The target is a DUF3077 domain-containing protein from Pseudomonas, and the sequence shown may be just one domain of it.

Target sequence: MFTNQAPRRSRGRRRNGMEKELQIPRIKKLATTGVGHFGEGAEVGVQDPLFRVVAGHPLDHAVEQATVLMCAVHKISDLAMVETDHLPTLLTAVHYLSGMAKALAQDVNHGLTVRLPAE

Starting minibinder, 65 residues: MSFAESFAEFVRMLERLARVGEIDEPLRGALEATVETLSSSPRLAARPDVQAQLRAARRVLERSR

In silico complex, binder last:
Amino acid sequence: MFTNQAPRRSRGRRRNGMEKELQIPRIKKLATTGVGHFGEGAEVGVQDPLFRVVAGHPLDHAVEQATVLMCAVHKISDLAMVETDHLPTLLTAVHYLSGMAKALAQDVNHGLTVRLPAE
Amino acid sequence: MSFAESFAEFVRMLERLARVGEIDEPLRGALEATVETLSSSPRLAARPDVQAQLRAARRVLERSR
């Protein structure tokens, strides 16, 4: 009589294999840094940019907002292709919305690089 | 700043999020839907630089599963 048992394939590496379950997601623990920016000042390289990400907001919220803004940029760009009488205004909106999305993404990228040091 | 430059920064953000394992299911779903919407745009389909970034974004999101 033969007994079949489910083989234990995973040797259960407890040391590193538990890292994901023990850690709170890093972006929920991090905040915006204030580095992300858009809009050059009147004198480039001398003055602060016109728009800057406010430091201290949850980083996962910043990611969500960057995603929403990218979707909006796409939809307004498509609208601009058919609303030719409004093209300059719609392109201006694309410019600023794109800038805000870039500022958020830049801030997130900075926060992930500086505040999550190499292990 | 152009759309392509802004989108490149967004894709860099996606790459970093995936590398540190910070893309959960609700966020992945929203990002995938956004990438699919952008991929279907006739305007963006004509730009090789944007299409290369869209392919990179899709690849990152698939690996983050």
């Amino acid at each position: 009589m033969f007994t079949n048992q489910a083989p234990r394939r995973s040797r259960g590496r407890r040391r590193n294999g538990m890292e994901k379950e023990l850690q709170i997601p890093r972006i929920k623990k991090l905040a915006t840094t204030g580095v992300g920016h858009f809009g050059e000042g009147a004198e480039v390289g001398v003055q602060d940019p016109l728009f800057r990400v406010v430091a201290g907001h949850p980083l996962d919220h910043a990611v969500e907002q960057a995603t929403v803004l990218m979707c909006a940029v796409h939809k307004i760009s498509d609208l601009a292709m058919v609303e030719t009488d409004h093209l300059p205004t719609l392109l201006t909106a694309v410019h600023y919305l794109s800038g805000m999305a870039k500022a958020l993404a830049q801030d997130v990228n900075h926060g992930l690089t500086v505040r999550l040091p190499a292990e | 700043m152009s759309f392509a430059e802004s989108f490149a920064e967004f894709v860099r953000m996606l790459e970093r999020l995936a590398r540190v394992g910070e893309i959960d299911e609700p966020l992945r779903g929203a990002l995938e839907a956004t990438v699919e919407t952008l991929s279907s745009s006739p305007r963006l389909a004509a730009r090789p630089d944007v299409q290369a970034q869209l392919r990179a974004a899709r690849r990152v999101l698939e690996r983050s599963r």

The site is mainly helical. One target stretch offers nonpolar Val63, Ala66 and Met70, followed by His74 and Asp78; another runs from His95 through Lys102 and Asn109 to Thr113. A loop around Ile27 lies alongside. All structures and binding outcomes here come from computation, not measurement.

Each trial mutates the running best, initially the starting design. Mutated residues always belong to the binder, and the partners they touch belong to the target.

What happens with Glu9 to His and Arg43 to Lys? Glu9 lies against the target's Lys102, Ala105 and Gln106 and hydrogen-bonds to Asn109, while Arg43 touches Met81. Predicted affinity is lower. His9 keeps only Lys102, and Lys43 has no lasting partner. Losing the Asn109 bonds may matter, though either mutation could be responsible.

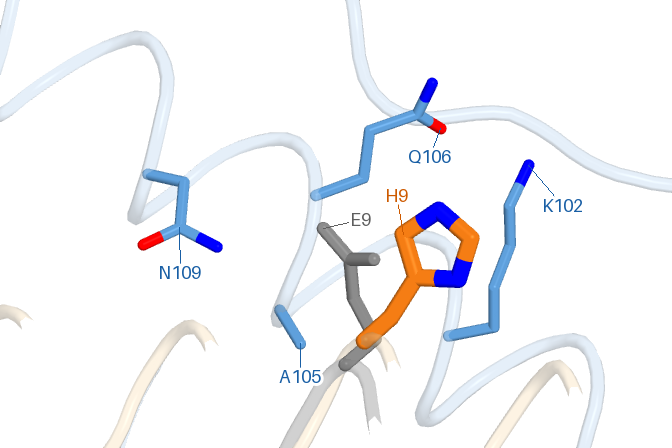
Glu9 to His near Lys102, Ala105, Gln106 and Asn109, with the old side chain gray, the new one orange and target residues blue. Here and below, any dashes link polar atoms that lie close in one sampled model; a bond that most other predictions lack is treated as absent in the text.

How does Leu27 to Ala fare, in the second helix where leucine touches the target's Val63? It is predicted to be tolerated, with no clear gain, and is not kept. Ala27 meets Thr67 instead, and neighboring contacts shift. A large side chain seems unnecessary here.

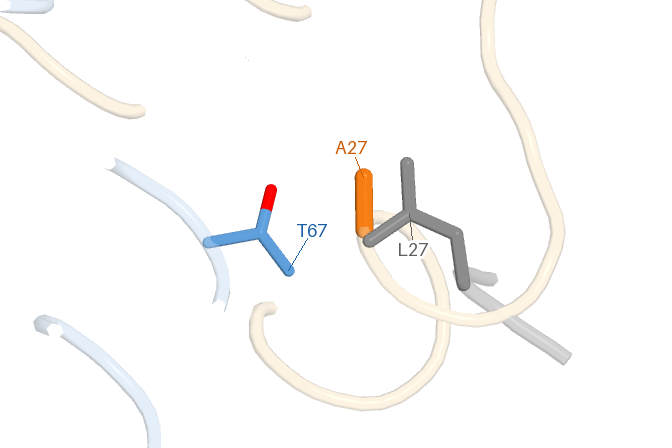
Leu27 to Ala beside target Thr67, with the old binder laid onto the new pose.

What about Glu9 to Leu alone, replacing the first-helix residue that meets Lys102, Ala105, Gln106 and Asn109? This is expected to hurt. The binder can no longer be placed reliably. Leucine has neither a negative charge to complement lysine nor side-chain hydrogen bonding, so this patch probably favors glutamate's polar tip.

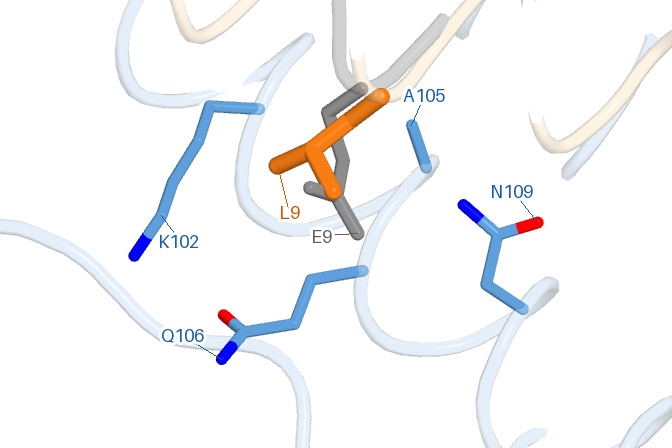
Glu9 to Leu with target Lys102, Ala105, Gln106 and Asn109.

What follows from Met13 to Ile with Arg16 to Ala? Met13 rests on the target's Val63, Ala105 and Val108, with a backbone hydrogen bond involving Asn109; Arg16 touches Asn109 and bonds to Thr113. The pair is predicted to be very damaging, and the binding arrangement becomes uncertain. Branched isoleucine may fit less well than flexible methionine, and alanine cannot replace arginine's polar contacts.

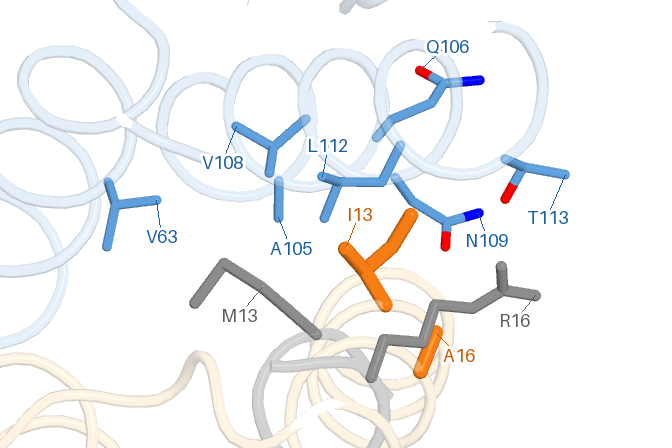
Met13 to Ile and Arg16 to Ala near target Val63, Ala105, Val108, Asn109 and Thr113.

How do Ser6 to Ala and Arg16 to Asn compare? Ser6 hydrogen-bonds to the backbone of the target's Ser98, and Arg16 reaches Asn109 and Thr113. Predicted affinity is much higher, making this the running best. Ala6 nestles against Met70 and Ser98, while Asn16 bonds to Asn109 and touches Leu112. The binder's Met1 also engages His95, Ser98 and Gly99. Smaller side chains may let the helix seat better, but their contributions cannot be separated.

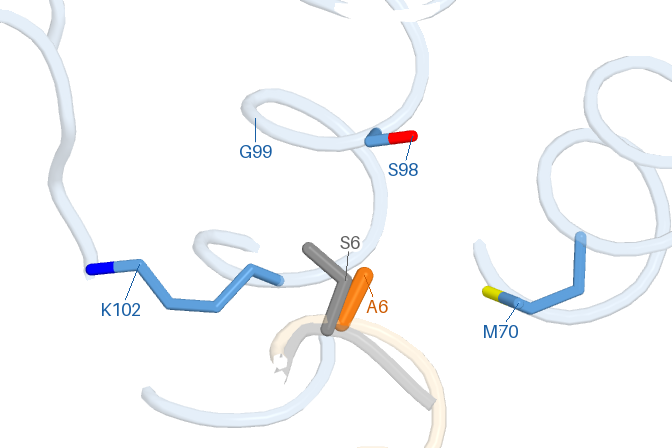
Ser6 to Ala among target Met70, Ser98, Gly99 and Lys102.

What is the effect of Met1 to Leu, Glu22 to Asp and Leu31 to Tyr? Met1 lies along the target's His95, Ser98, Gly99 and Lys102, Glu22 bonds to the backbone of Arg26 and Ile27, and Leu31 touches Thr67. The predicted effect is negative. Leu1 and Asp22 retain their partners, adding Phe38 and Pro25 respectively, but Tyr31 finds no consistent one. Tyrosine may fit poorly, though the contacts do not settle the cause.

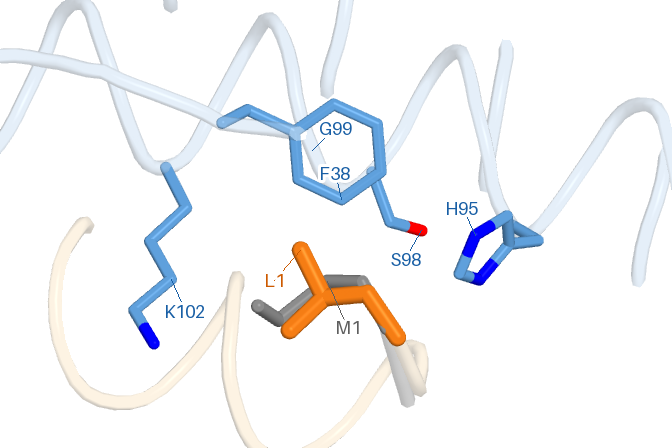
Met1 to Leu beside target Phe38, His95, Ser98, Gly99 and Lys102.

What of Leu17 to Met with Glu22 to Lys? Leu17 touches the target's Val63 and Leu112, and Glu22 holds the backbone of Arg26 and Ile27. These mutations are predicted to impair binding severely. Met17 keeps only Val63, Lys22 touches only Ile24, and the binder's Met1 loses contacts too. Lysine cannot accept backbone hydrogen bonds as a carboxylate can, and its charge may suit Arg26 poorly.

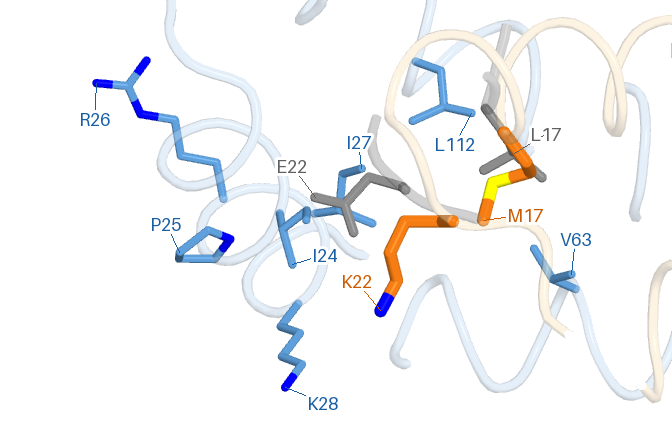
Glu22 to Lys and Leu17 to Met near target Ile24, Arg26, Ile27, Val63 and Leu112.

Where do Phe10 to Trp, Arg12 to Gln and Pro26 to Thr lead? Phe10 covers the target's Ala66, Thr67 and Met70, Arg12 touches Asn109, and Pro26 has no regular partner. The set is predicted to be advantageous and is carried forward. Trp10 keeps the same neighbors and adds a hydrogen bond to Thr67, Gln12 only grazes Asn109, and Thr26 stays off the target. Tryptophan's ring NH offers a plausible, though untested, explanation.

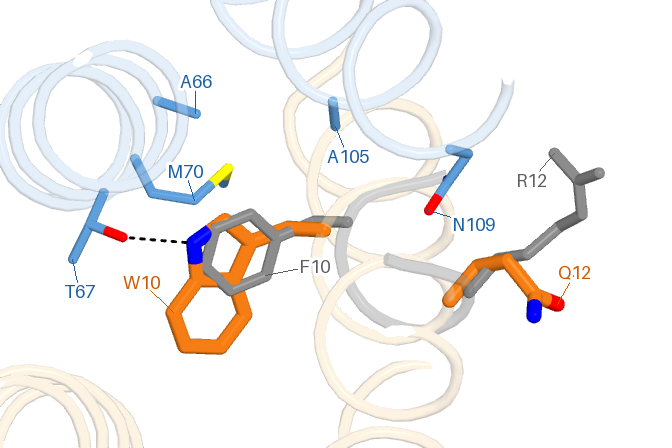
Phe10 to Trp and Arg12 to Gln with target Ala66, Thr67, Met70, Ala105 and Asn109.

How does the binder respond to Ser2 to Leu and Thr37 to Val, where the old residues just brush the target's Ser98 and His74 respectively? Predicted affinity falls. Leu2 reaches His95, Ser98 and Gly99, and Val37 remains marginal. However, the binder's Met1, Phe3 and Glu9 give up contacts with His95, Met70 and Lys102 respectively. The new packing may displace established contacts.

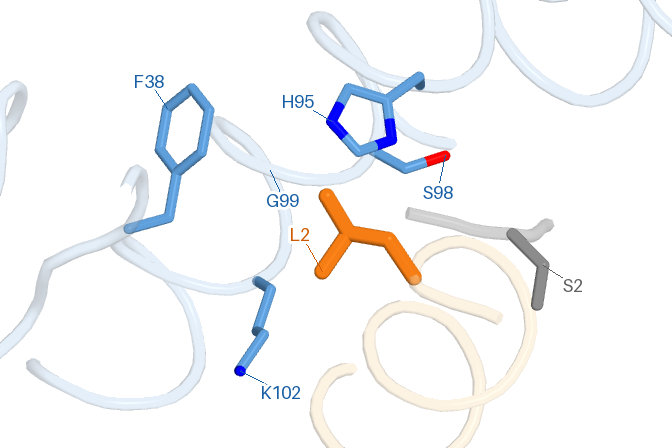
Ser2 to Leu near target Phe38, His95, Ser98, Gly99 and Lys102.

What does Ala18 to Gly do, at a first-helix position with no persistent target partner? It is expected to help, and the variant becomes the running best. Gly18 has no partner either, and the binder's Leu44 loses its contact with His74. The contacts do not explain the gain.

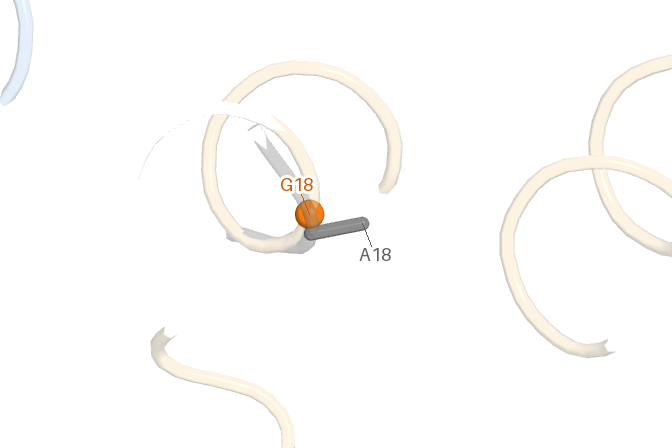
Ala18 to Gly, with no target residue close enough to be drawn.

What comes of Phe3 to Ser, Leu17 to Asn and Arg43 to His? Phe3 sits against the target's Met70, Val73 and His74, and Leu17 against Ile27, Val63 and Leu112. Arg43 bonds to His74, touches Ser77 and Met81, and forms a salt bridge with Asp78. The predicted effect is strongly negative, with no dependable placement of the binder. Exchanging nonpolar anchors for polar groups while shortening the charged arm probably weakens several regions at once.

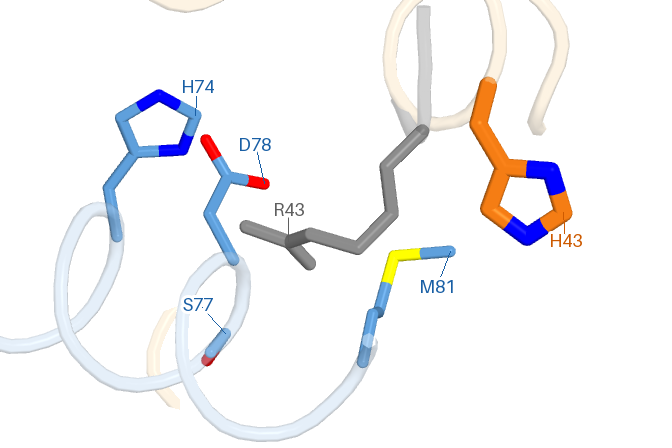
Arg43 to His near target His74, Ser77, Asp78 and Met81, with the variant laid onto the earlier design's pose.

How do Met1 to Val, Phe7 to His and Leu44 to Phe fare? Met1 spans the target's Phe38 and the stretch from His95 to Lys102, Phe7 touches Met70, and Leu44 skims His74. Together they are expected to hurt considerably. Val1 keeps most partners, His7 still meets Met70, and Phe44 reaches His74 and Ser77, but the binder's Thr34 loses Thr67 and Cys71. Polar histidine may suit Met70 poorly, or the second helix may be displaced.

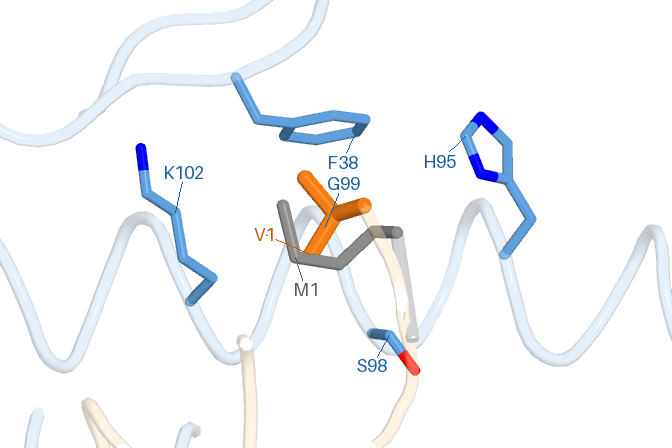
Met1 to Val with target Phe38, His95, Ser98, Gly99 and Lys102.

What happens with Gln12 to Leu, Leu17 to Ile and Leu31 to Gly? Gln12 touches the target's Asn109, Leu17 meets Ile27, Val63 and Leu112, and Leu31 lightly contacts Thr67. Predicted affinity is far lower. Leu12 still reaches Asn109, but Ile17 retains only Val63 and Gly31 is out of contact. Leucine's shape may matter at position 17, and glycine could loosen the second helix.

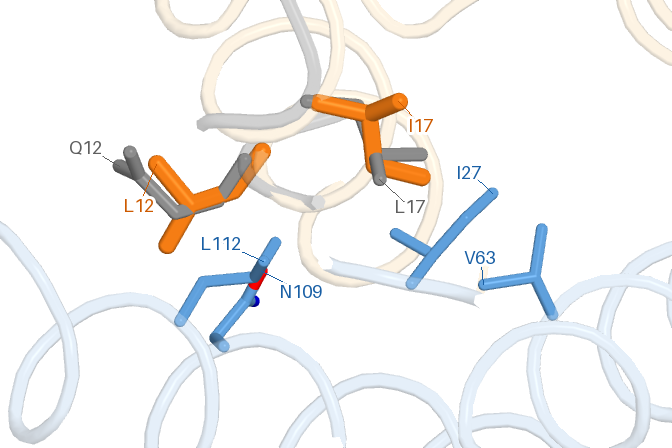
Leu17 to Ile and Gln12 to Leu beside target Ile27, Val63, Asn109 and Leu112.

What about Leu38 to Ile, where the second helix lies against the target's His74? Predicted affinity is essentially unchanged, and the running best stays. Ile38 keeps that contact. The binder's Arg43 loses its His74 hydrogen bonds, while Ser41 gains one to Asp78 and Leu44 touches His74. This edge seems to allow alternative arrangements.

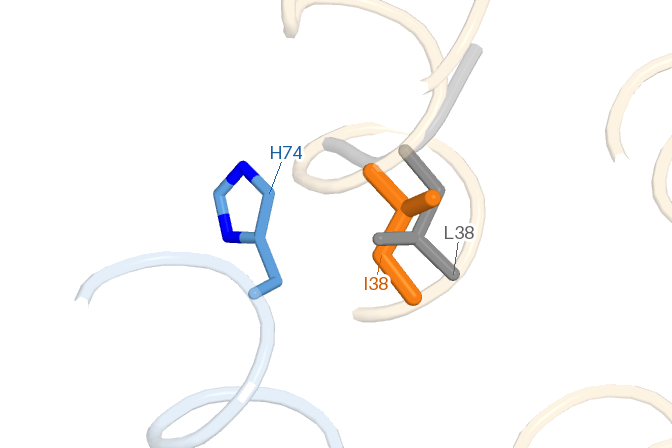
Leu38 to Ile against target His74.

What follows from Ala6 to Val, Glu9 to Tyr and Met13 to Gln? Along the first helix, Ala6 touches the target's Met70 and Ser98, Glu9 runs from Lys102 to Asn109, and Met13 covers Val63, Ala105 and Val108. The combination is predicted to be highly damaging, leaving the binder's position unresolved. Valine may crowd a tight space, tyrosine removes the acid, and glutamine brings polarity to a nonpolar patch.

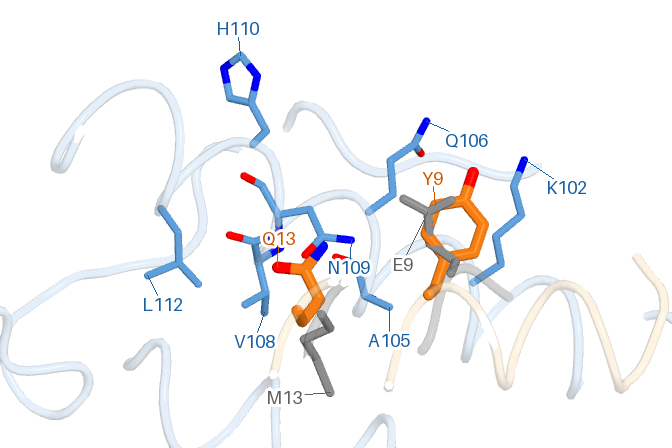
Met13 to Gln and Glu9 to Tyr near target Lys102, Ala105, Val108 and Asn109, with the variant laid onto the earlier design's pose.

How do Phe7 to Trp, Leu27 to Tyr and Thr34 to Met compare? Phe7 meets the target's Met70, Leu27 meets Val63, and Thr34 lies against Thr67 and Cys71. They are predicted to impair binding greatly. Trp7 keeps Met70, Tyr27 adds Glu64 and Thr67, and Met34 touches Met70, Cys71 and His74. The binder's Arg43 loses contacts with His74 and Ser77. The combined bulk may disturb the overall fit.

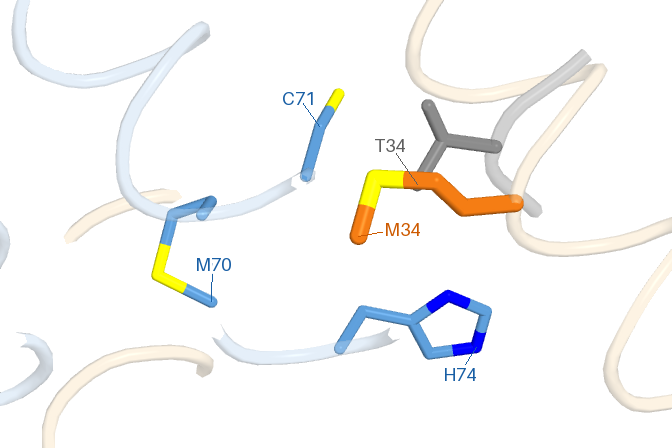
Thr34 to Met near target Met70, Cys71 and His74, with the old binder laid onto the new pose.

What do Trp10 to Phe and Gln12 to Arg do? Trp10 covers the target's Ala66, Thr67 and Met70 and bonds to Thr67, while Gln12 touches Asn109. Restoring the original residues is expected to hurt. Both keep their neighbors, but the Thr67 hydrogen bond disappears, as does the contact between Thr67 and the binder's Thr34. This supports the Trp10 and Gln12 pair without isolating either.

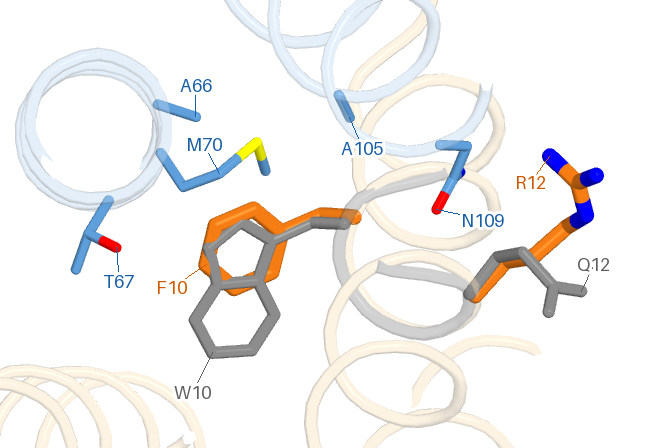
Trp10 to Phe and Gln12 to Arg with target Ala66, Thr67, Met70, Ala105 and Asn109.

What is the effect of Ser2 to Tyr and Leu27 to Val, where Ser2 grazes the target's Ser98 and Leu27 touches Val63? Predicted affinity drops sharply. Tyr2 adds no contact, Val27 only brushes Val63 and Thr67, and the binder's Glu22 loses some of its hold on the target loop. Since alanine is tolerated at position 27, lost size is an unlikely cause; valine's branching or the bulk of Tyr2 may be responsible.

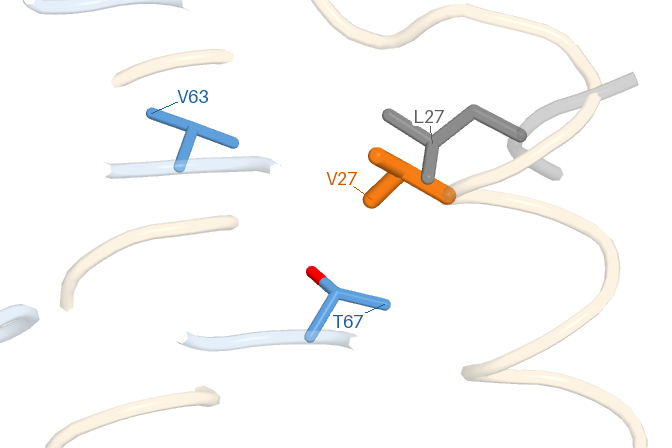
Leu27 to Val near target Val63 and Thr67, with the old binder laid onto the new pose.

The overall best design carries Ser6 to Ala, Phe10 to Trp, Arg12 to Gln, Arg16 to Asn, Ala18 to Gly and Pro26 to Thr. Its interface is modelled with confidence, and its predicted affinity is much higher than the starting design's.

Final sequence: MSFAEAFAEWVQMLENLGRVGEIDETLRGALEATVETLSSSPRLAARPDVQAQLRAARRVLERSR

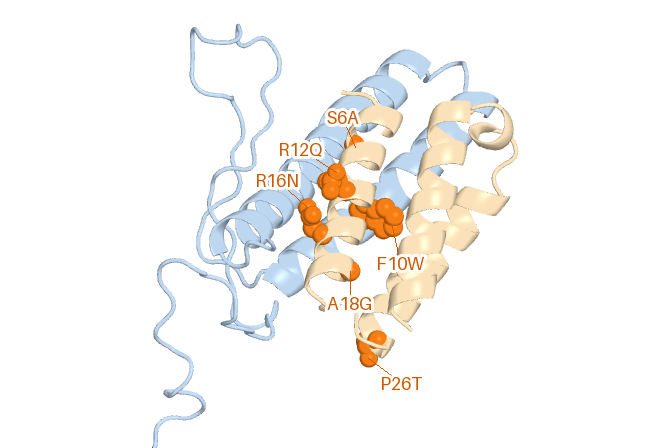
The final complex, with the target pale blue, the binder pale orange and side chains that differ from the start as orange spheres.

The predictions favor a first helix that lays nonpolar side chains along the target's helices: binder Phe3, Phe7 and Trp10 around Met70, a small Ala6 beside Ser98, and Met13 and Leu17 around Val63. Trp10 also hydrogen-bonds to Thr67, and Met1 extends the interface to His95.

Polar partners complete the favored pattern: binder Glu9 by Lys102 and Asn109, Gln12 and Asn16 at Asn109, an acid at position 22 for the target loop's backbone, and Arg43 opposite Asp78. Gly18 is favored for reasons the contacts do not reveal, while Ala27 and Ile38 are tolerated.

The predictions argue against removing the acid at position 9, making the nonpolar anchors polar, reshaping Met13 or Leu17, reversing the charge at 22, or adding bulk at position 2 or along the second helix. Of these warnings, only the one for Glu9 has support from a mutation tested alone.